# Reading a nanobody's interface with a MoaD/ThiS family protein

The starting design is a 120-residue nanobody modelled against a MoaD/ThiS family protein from Clostridia.

Target sequence: MQRVWVKVLFWEVEEELRGGTWLTVPAGATLADLFHVMVGRYPRFAAAVEGNPRLVLAMVDGVVRPDLRYKLAPDVRVVFYPALAGG

Starting design: QVQLQESGGGLVQPGGSLRLSCAASGSISEFNLLGWYRQTPGNQRELVATITRLGIPTYADSLKGRFTISRENAENTVYLQMNSLKPEDTAIYYCKYSAFETINDYELYWGQGTQVTVSS

Predicted structure:
């Protein structure tokens, strides 16, 4: 198990996800694995991402990682956010 | 392109057990979330449990540890072991599959549901 810090932008979610929180995931977990842990644990997050599906984007330590199969290292800081549609 | 087939529902006496199964087939992403939800008449579907591809489960607080979710990744099958069943567990149980299907596009699919009835 390793810890990662995660925050969410733009979606209406639980306060701890808006401010950022530490979660634990198995070693070798990807961004997609982390996202799915969050869908399971956070009902408002789940409703937001499933109620109006958009492309999901992520930054890891401030760097955009467009492929969510990206493997996480310990103690990284992750931000999930939706791709914004024009208009 | 994902089909979900639930099975294992039925009629059981209070205190009994049932094991639900849901097989996912079609264009299955390696990075998926499987789960069980349930619905009673007049109410919205409620979460029962989810399990990630890495086997990390999450349960609704109200279950008091009576239900266990598990999955078999080789068969893309999720299970719900339900023990110590009570009349209030009577519901249609739905399998849910969600995944990043192509790039970062998040998609979800629901099964047709299986009825669980707990009655003396």
């Amino acid at each position: 198990m390793q810890r990662v810090w995660v925050k969410v932008l733009f979606w209406e979610v639980e306060e701890e996800l808006r401010g950022g929180t530490w979660l634990t995931v198995p070693a070798g977990a990807t961004l997609a694995d982390l996202f799915h842990v969050m869908v399971g644990r956070y009902p408002r997050f789940a409703a937001a991402v499933e109620g109006n599906p958009r492309l999901v984007l992520a930054m890891v330590d401030g760097v955009v990682r467009p492929d969510l199969r990206y493997k996480l290292a310990p103690d990284v800081r992750v931000v999930f956010y939706p791709a914004l549609a024009g208009g | 392109q994902v089909q979900l087939q639930e099975s294992g529902g039925g009629l059981v006496q209070p205190g009994g057990s049932l094991r639900l199964s849901c097989a996912a087939s079609g264009s299955i992403s390696e990075f998926n979330l499987l789960g069980w939800y349930r619905q009673t008449p007049g109410n919205q579907r409620e979460l029962v449990a989810t399990i990630t591809r890495l086997g990390i489960p999450t349960y609704a607080d109200s279950l008091k540890g009576r239900f266990t979710i598990s999955r078999e990744n080789a068969e893309n099958t999720v299970y719900l072991q339900m023990n110590s069943l009570k009349p209030e567990d009577t519901a249609i149980y739905y399998c849910k599959y969600s995944a990043f299907e192509t790039i970062n596009d998040y998609e979800l699919y629901w099964g047709q549901g299986t009825q669980v009835t707990v009655s003396s």

Numbering runs sequentially along each chain, without an antibody scheme. The binder's CDR1 and CDR2 loops lie along the target helix spanning A32 to R41, with binder R53 forming a salt bridge to target D33. In CDR3, F100 and Y106 both rest against target F35, K96 pairs with target E50, and N104 hydrogen-bonds to the target strand at V56.

All structures and outcomes here are computed predictions, not laboratory measurements. Each candidate mutates the running best binder and is compared with it.

## Candidate 1

Problem: In CDR1, F31 touches target T30, A32 and R69, while F100 in CDR3 sits among target A32, F35, V56 and L68. What do F31E and F100I do?

Solution: The pair is predicted to bind worse and is dropped. Binder E31 hydrogen-bonds to target T30 but lies near the like-charged D33, and binder I100 exchanges target A32 for H36. Repulsion and the loss of aromatic bulk may both contribute.

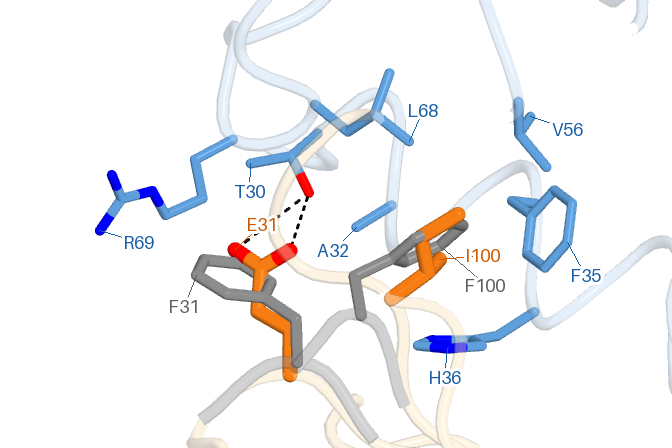
F100I and F31E near target T30, A32, F35 and L68, with old side chains gray, new ones orange and target residues blue. Each close-up shows one of several predicted models, with close polar atoms joined by dashes; the discussion ignores those that don't recur across predictions.

## Candidate 2

Problem: In CDR2, L54 meets target P26, A29 and D33. Binder Y106 meets target F35, H36 and E50. How do L54Y and Y106L fare?

Solution: They bring a large predicted loss. Binder L106 holds no stable contact, Y54 misses target A29, and nearby CDR2 packing on the helix loosens. Leucine may be too short to replace the ring at 106, though either mutation could be responsible.

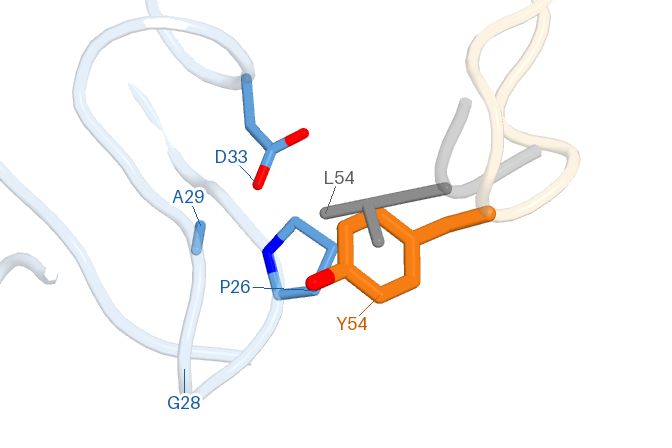
L54Y beside target P26, G28, A29 and D33.

## Candidate 3

Problem: Binder F31 rests on target T30, A32 and R69, binder F100 and Y106 share target F35, and binder S98 grazes target H36 and E50. What follows from F31L, S98D, F100N and Y106L?

Solution: This candidate is predicted to bind far worse and cannot be placed reliably. Removing three aromatic rings plausibly strips away too much packing surface.

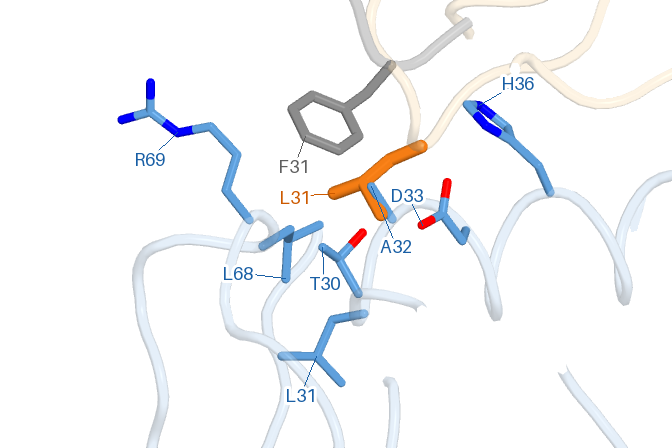
F31L laid onto the earlier design's pose, near target T30, A32, D33 and R69.

## Candidate 4

Problem: Binder F31 and F100 flank target A32, and binder L54 covers target P26, A29 and D33. What happens with F31Y, L54Y and F100Y?

Solution: The set is computed to be strongly unfavorable. Binder Y31 reaches target D33 and binder Y54 hydrogen-bonds to it, but Y54 loses target A29 and binder Y100 loses target A32. The larger, more polar side chains may fit these surfaces less snugly.

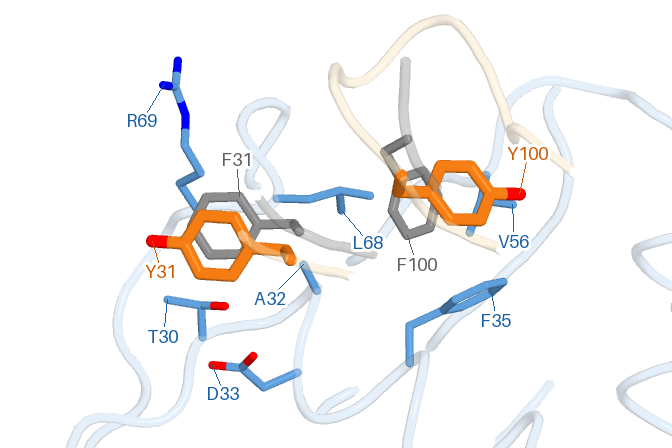
F100Y and F31Y among target T30, A32, F35, L68 and R69.

## Candidate 5

Problem: In CDR2, T58 leans on target G40 and R41, while I103 in CDR3 only brushes target P66. What is the effect of T58N and I103H?

Solution: The design is predicted to bind better and becomes the running best. Binder N58 hydrogen-bonds to the backbone of target G40, while binder H103 merely skims target L55. An amide suits exposed backbone near a helix end, which may explain the gain, although neither mutation is tested alone.

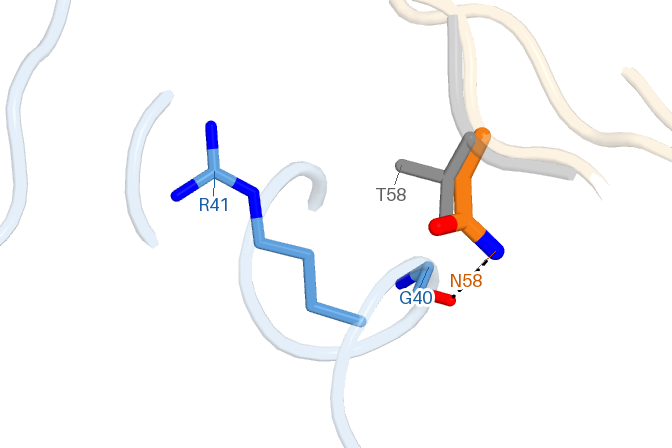
T58N beside target G40 and R41.

## Candidate 6

Problem: Binder T52 sits against target H36 and V37, and binder N58 bonds to target G40. Where do T52Q and N58T lead?

Solution: They lead to a large predicted loss. Binder Q52 makes only glancing contacts, T58 lacks the backbone hydrogen bond, and binder R53 and I56 lose packing against the helix. Glutamine may be too long for the space under CDR2.

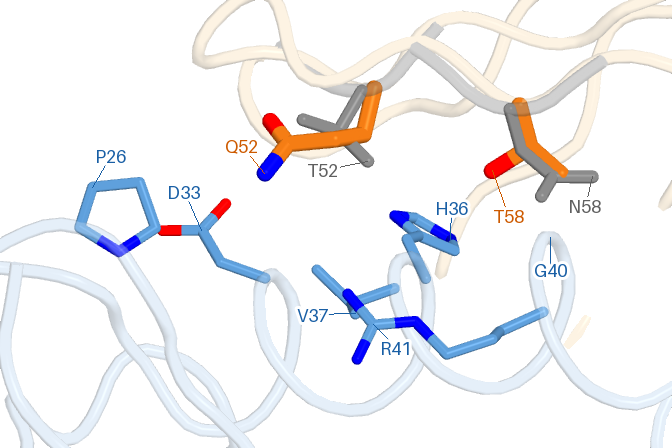
T52Q and N58T along target D33, H36, V37, G40 and R41.

## Candidate 7

Problem: Binder T50 grazes target G40, and binder S98 grazes target H36 and E50. Binder F100 fills the patch around target F35, and binder L108 touches target E50. What do T50G, S98E, F100L and L108G do?

Solution: Predicted binding is far worse, with no dependable pose. The glycines may loosen the binder, and the new glutamate could repel target E50, but there are no contacts to confirm this.

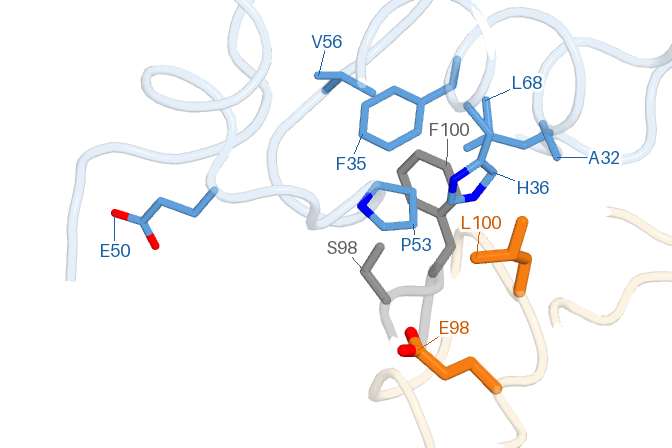
F100L and S98E with target F35, H36, E50, V56 and L68.

## Candidate 8

Problem: Binder L33 contacts target H36 and V39, and binder L54 contacts target P26, A29 and D33. Binder Y106 lies against target F35, V49 and E50 and hydrogen-bonds to H36. How do L33R, L54E and Y106G compare?

Solution: They are computed to be highly unfavorable, and the binder's position becomes uncertain. Charging two packing residues while deleting a ring probably undermines the nonpolar interface.

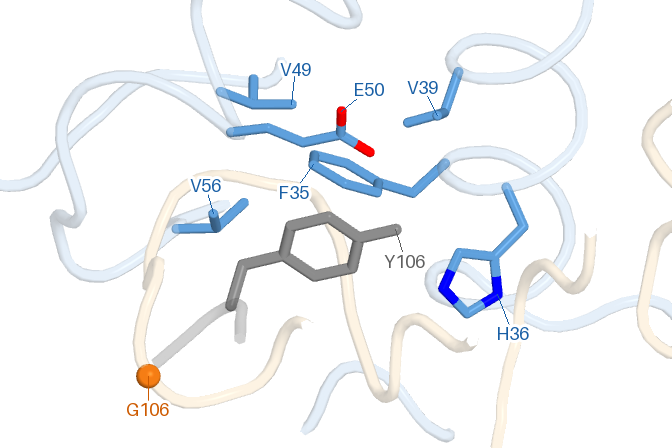
Y106G laid onto the earlier design's pose, near target F35, H36, V49 and E50.

## Candidate 9

Problem: Binder F31 covers target T30, A32 and R69, and binder N58 bonds to the backbone of target G40. What comes of F31V and N58L?

Solution: A large predicted loss follows, with no trustworthy placement. Leucine's side chain cannot hydrogen-bond and valine has little reach, so both outer edges of the interface may weaken together.

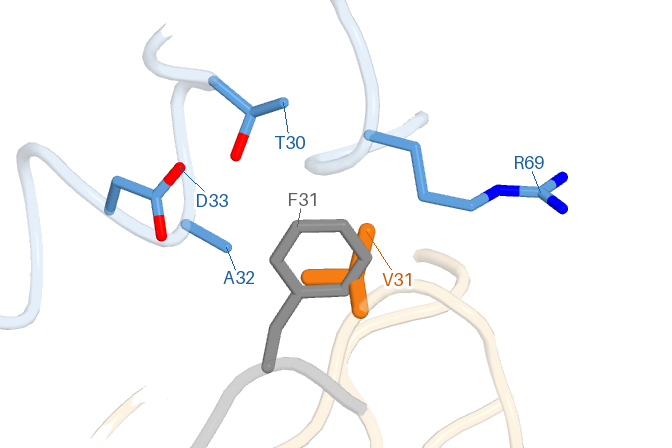
F31V near target T30, A32, D33 and R69.

## Candidate 10

Problem: Along the target helix, binder L33 meets H36 and V39, binder L54 meets D33, binder S98 brushes H36, and binder F100 meets A32 and F35. What about L33F, L54V, S98I and F100Y?

Solution: The candidate is predicted to bind far worse, and no convincing arrangement emerges. Three enlarged side chains might crowd the helix, but the cause is unresolved.

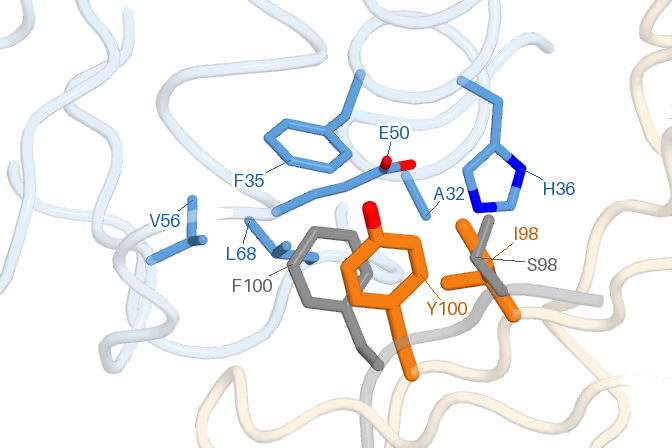
F100Y and S98I with target A32, F35, H36, E50 and L68.

## Candidate 11

Problem: Binder L33 and T52 share target H36 and touch target V39 and V37, respectively. How does the design respond to L33K and T52N?

Solution: The change is computed to be strongly unfavorable, leaving no reliable pose. This valine-lined surface probably offers little compensation for burying a charge and an amide. Candidate 5 remains the running best.

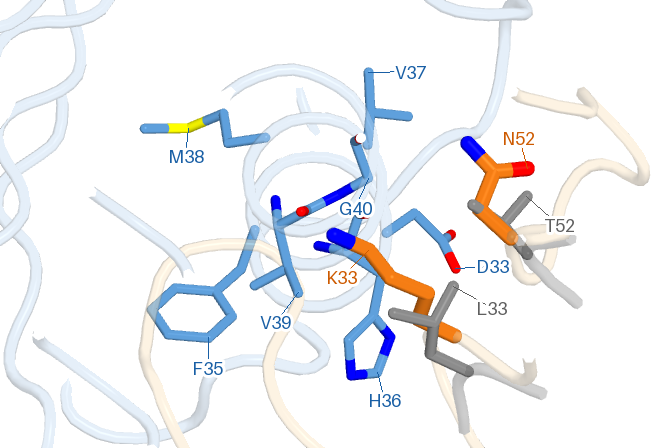
L33K and T52N laid onto the earlier design's pose, beside target H36, V37, V39 and G40.

## Candidate 12

Problem: Binder I56 rests on target P26 and V37. In CDR3, A99 skims target H36, D105 touches target L55, and L108 touches target E50. What do I56V, A99G, D105Y and L108Y do?

Solution: They give a predicted gain, and all four carry forward. Binder Y105 spans target P53 and L55, the other mutated positions keep their partners, and binder S98 gains a hydrogen bond to target E50. A ring may suit that nonpolar loop surface better than aspartate, though the credit cannot be divided.

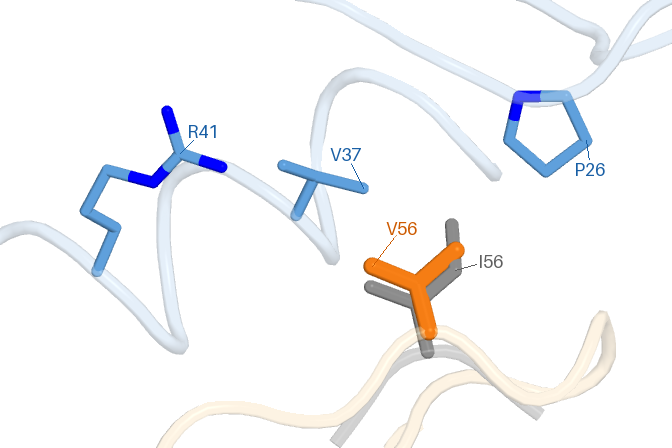
I56V beside target P26, V37 and R41.

## Candidate 13

Problem: Binder L54 lies on target P26, A29 and D33, and binder Y105 on target P53 and L55. How do L54F and Y105F fare?

Solution: They are predicted to bind worse. Binder F54 keeps the same partners, while F105 shifts to target R54 and L55. CDR3 gains some contacts but loses hydrogen bonds to target E50 and P66, and binder V56 leaves target V37. The bulkier residue at 54 may nudge its neighbor away.

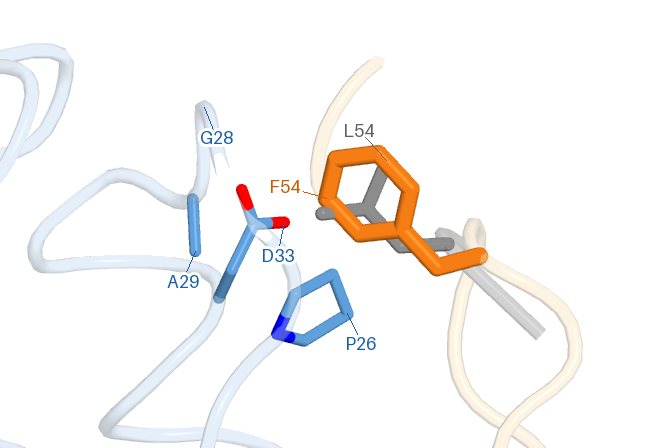
L54F beside target P26, G28, A29 and D33.

## Candidate 14

Problem: Binder L54 covers target P26, A29 and D33, binder N58 bonds to target G40, and binder F100 nestles among target A32, F35, H36, V56 and L68. What follows from L54A, N58D and F100S?

Solution: The predicted loss is large. The binder adopts a different pose, in which its A54 and S100 have no lasting contacts and D58 just reaches target R44. Shrinking two hydrophobic side chains likely removes anchors for the original pose.

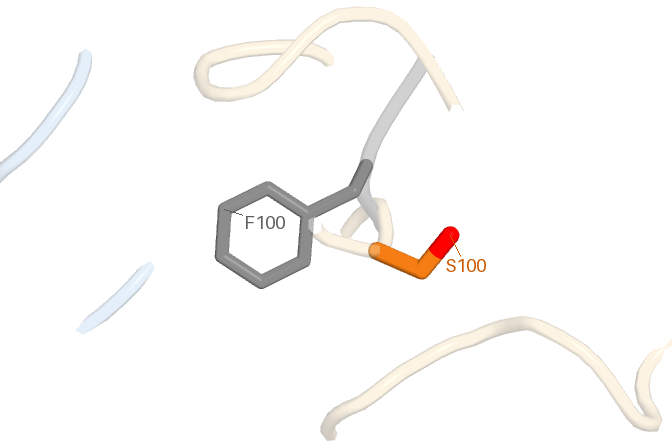
F100S with the old binder laid onto the new pose and no target residue close enough to draw.

## Candidate 15

Problem: Binder L33, F100 and Y106 all contact target H36, the tyrosine also through a hydrogen bond. Binder N104 bonds to the backbone of target V56 and P66. What is the effect of L33F, F100M, N104T and Y106F?

Solution: The combination is computed to be very unfavorable. Much packing survives, and binder F33 adds target G40. However, binder M100 and F106 lose target H36, and binder T104 loses target P66. These modest losses may add up.

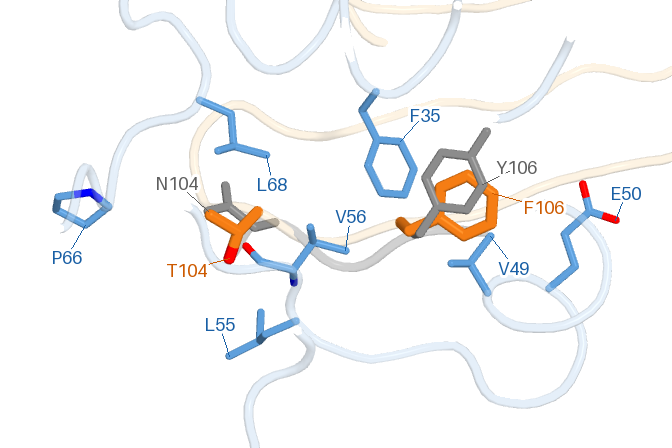
Y106F and N104T among target F35, V49, E50, V56 and P66.

## Candidate 16

Problem: Binder F31 touches target T30, A32 and R69, while binder S29 and E107 have no persistent target contacts. What happens with S29A, F31I and E107V?

Solution: This design is predicted to bind better and becomes the running best. Binder I31 keeps those partners and adds target D33, while binder A29 and V107 remain unengaged. Binder H103 now meets target D67 and hydrogen-bonds to target R69 and the L68 backbone, although some other CDR3 contacts lapse. The gain may reflect CDR3 settling against this loop, with no single mutation shown to cause it.

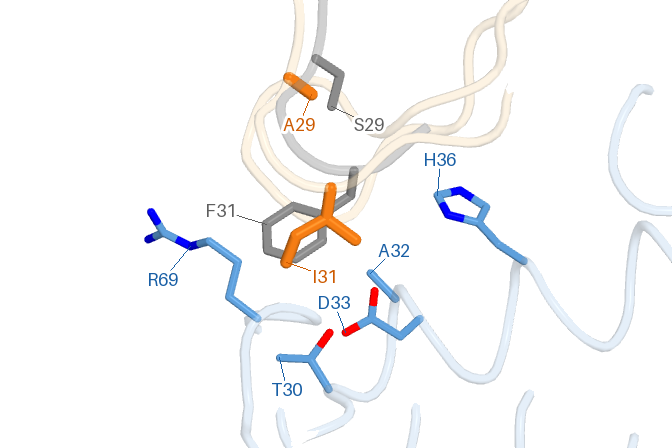
F31I and S29A near target T30, A32, D33 and R69.

## Candidate 17

Problem: Binder R53 pairs with target D33, binder N58 bonds to target G40, and binder N104 bonds to target V56 while touching L68. Where do R53S, N58D and N104G lead?

Solution: The result is a predicted loss. Binder D58 forms a salt bridge with target R41, but binder S53 disengages, G104 only skims the target strand, and H103 loses its backbone bond to target L68. The new contacts apparently do not repay those surrendered.

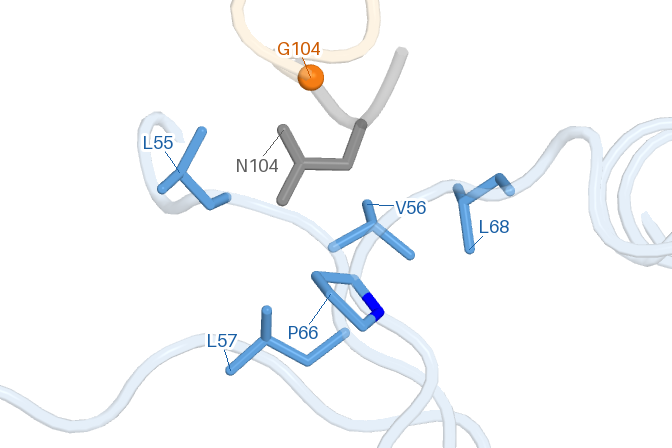
N104G beside target L55, V56, P66 and L68.

## Candidate 18

Problem: Binder F100 occupies the patch formed by target A32, F35, H36, V56 and L68. Binder Y108 lies on target E50 and R54, hydrogen-bonding to the latter. How do F100M and Y108M compare?

Solution: They are predicted to bind far worse. Binder M100 loses target A32 and H36, binder M108 loses target R54, and binder H103 lets go of target D67 and L68. Despite a few gains elsewhere, flexible methionines seem poor substitutes for this pair of rings.

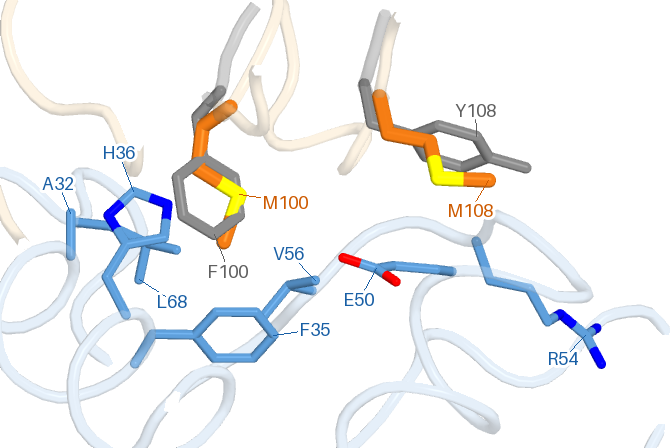
F100M and Y108M among target A32, F35, H36, E50 and R54.

## Candidate 19

Problem: Binder I31 contacts target T30, A32, D33 and R69. In CDR3, G99 brushes target H36, N104 holds target V56 and L68, and Y108 holds target E50 and R54. What do I31V, G99R, N104H and Y108L do?

Solution: The set is computed to be unfavorable and is dropped. Binder V31 retains only target A32, R99 adds no firm contact, and L108 loses target R54. Binder H104 keeps the backbone pairing with target V56 but leaves L68. Shorter side chains at 31 and 108 may account for part of the loss.

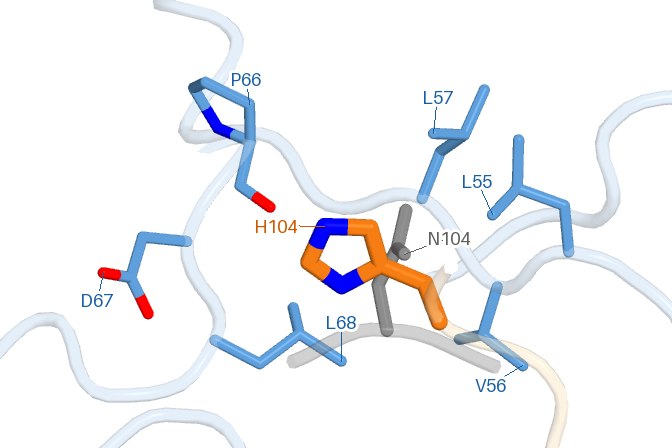
N104H near target L55, V56, P66 and L68.

## What the predictions favor

Candidate 16 is the overall best and is predicted to bind far better than the start. It carries S29A, F31I, I56V, T58N, A99G, I103H, D105Y, E107V and L108Y.

Final design: QVQLQESGGGLVQPGGSLRLSCAASGSIAEINLLGWYRQTPGNQRELVATITRLGVPNYADSLKGRFTISRENAENTVYLQMNSLKPEDTAIYYCKYSGFETHNYYVYYWGQGTQVTVSS

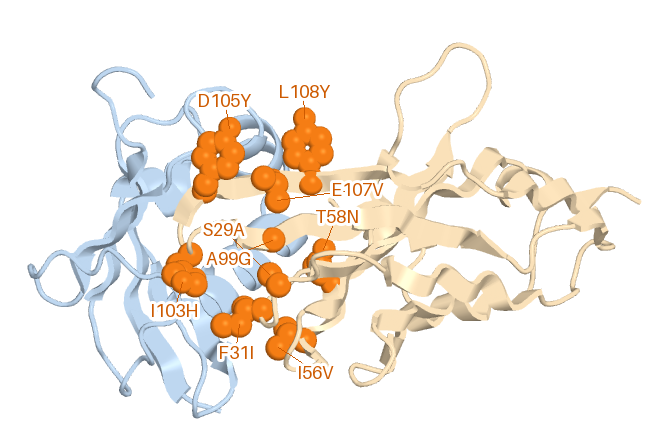
The final complex, with the target pale blue, the binder pale orange and side chains that differ from the start as orange spheres.

Because every candidate combines mutations, preferences at single positions are inferences. At the center, the predictions favor aromatic binder residues, F100 and Y106, around target F35. Along the target helix and neighboring P26, they favor modest, uncharged side chains: binder I31, L33, T52, L54 and V56.

Around that core, they favor matched polar contacts. Binder N58, H103 and N104 hydrogen-bond to the backbone of target G40, L68 and V56, respectively, and binder R53 and K96 pair with target D33 and E50. Binder Y105 and Y108 add broad rings beside target R54.

The predictions argue against replacing the central rings, charging binder positions 33 or 54, enlarging 52 or 54, shrinking 31 to valine, or placing an acid beside target D33. A new hydrogen bond or salt bridge is no assurance of a predicted gain when existing packing is lost along with it.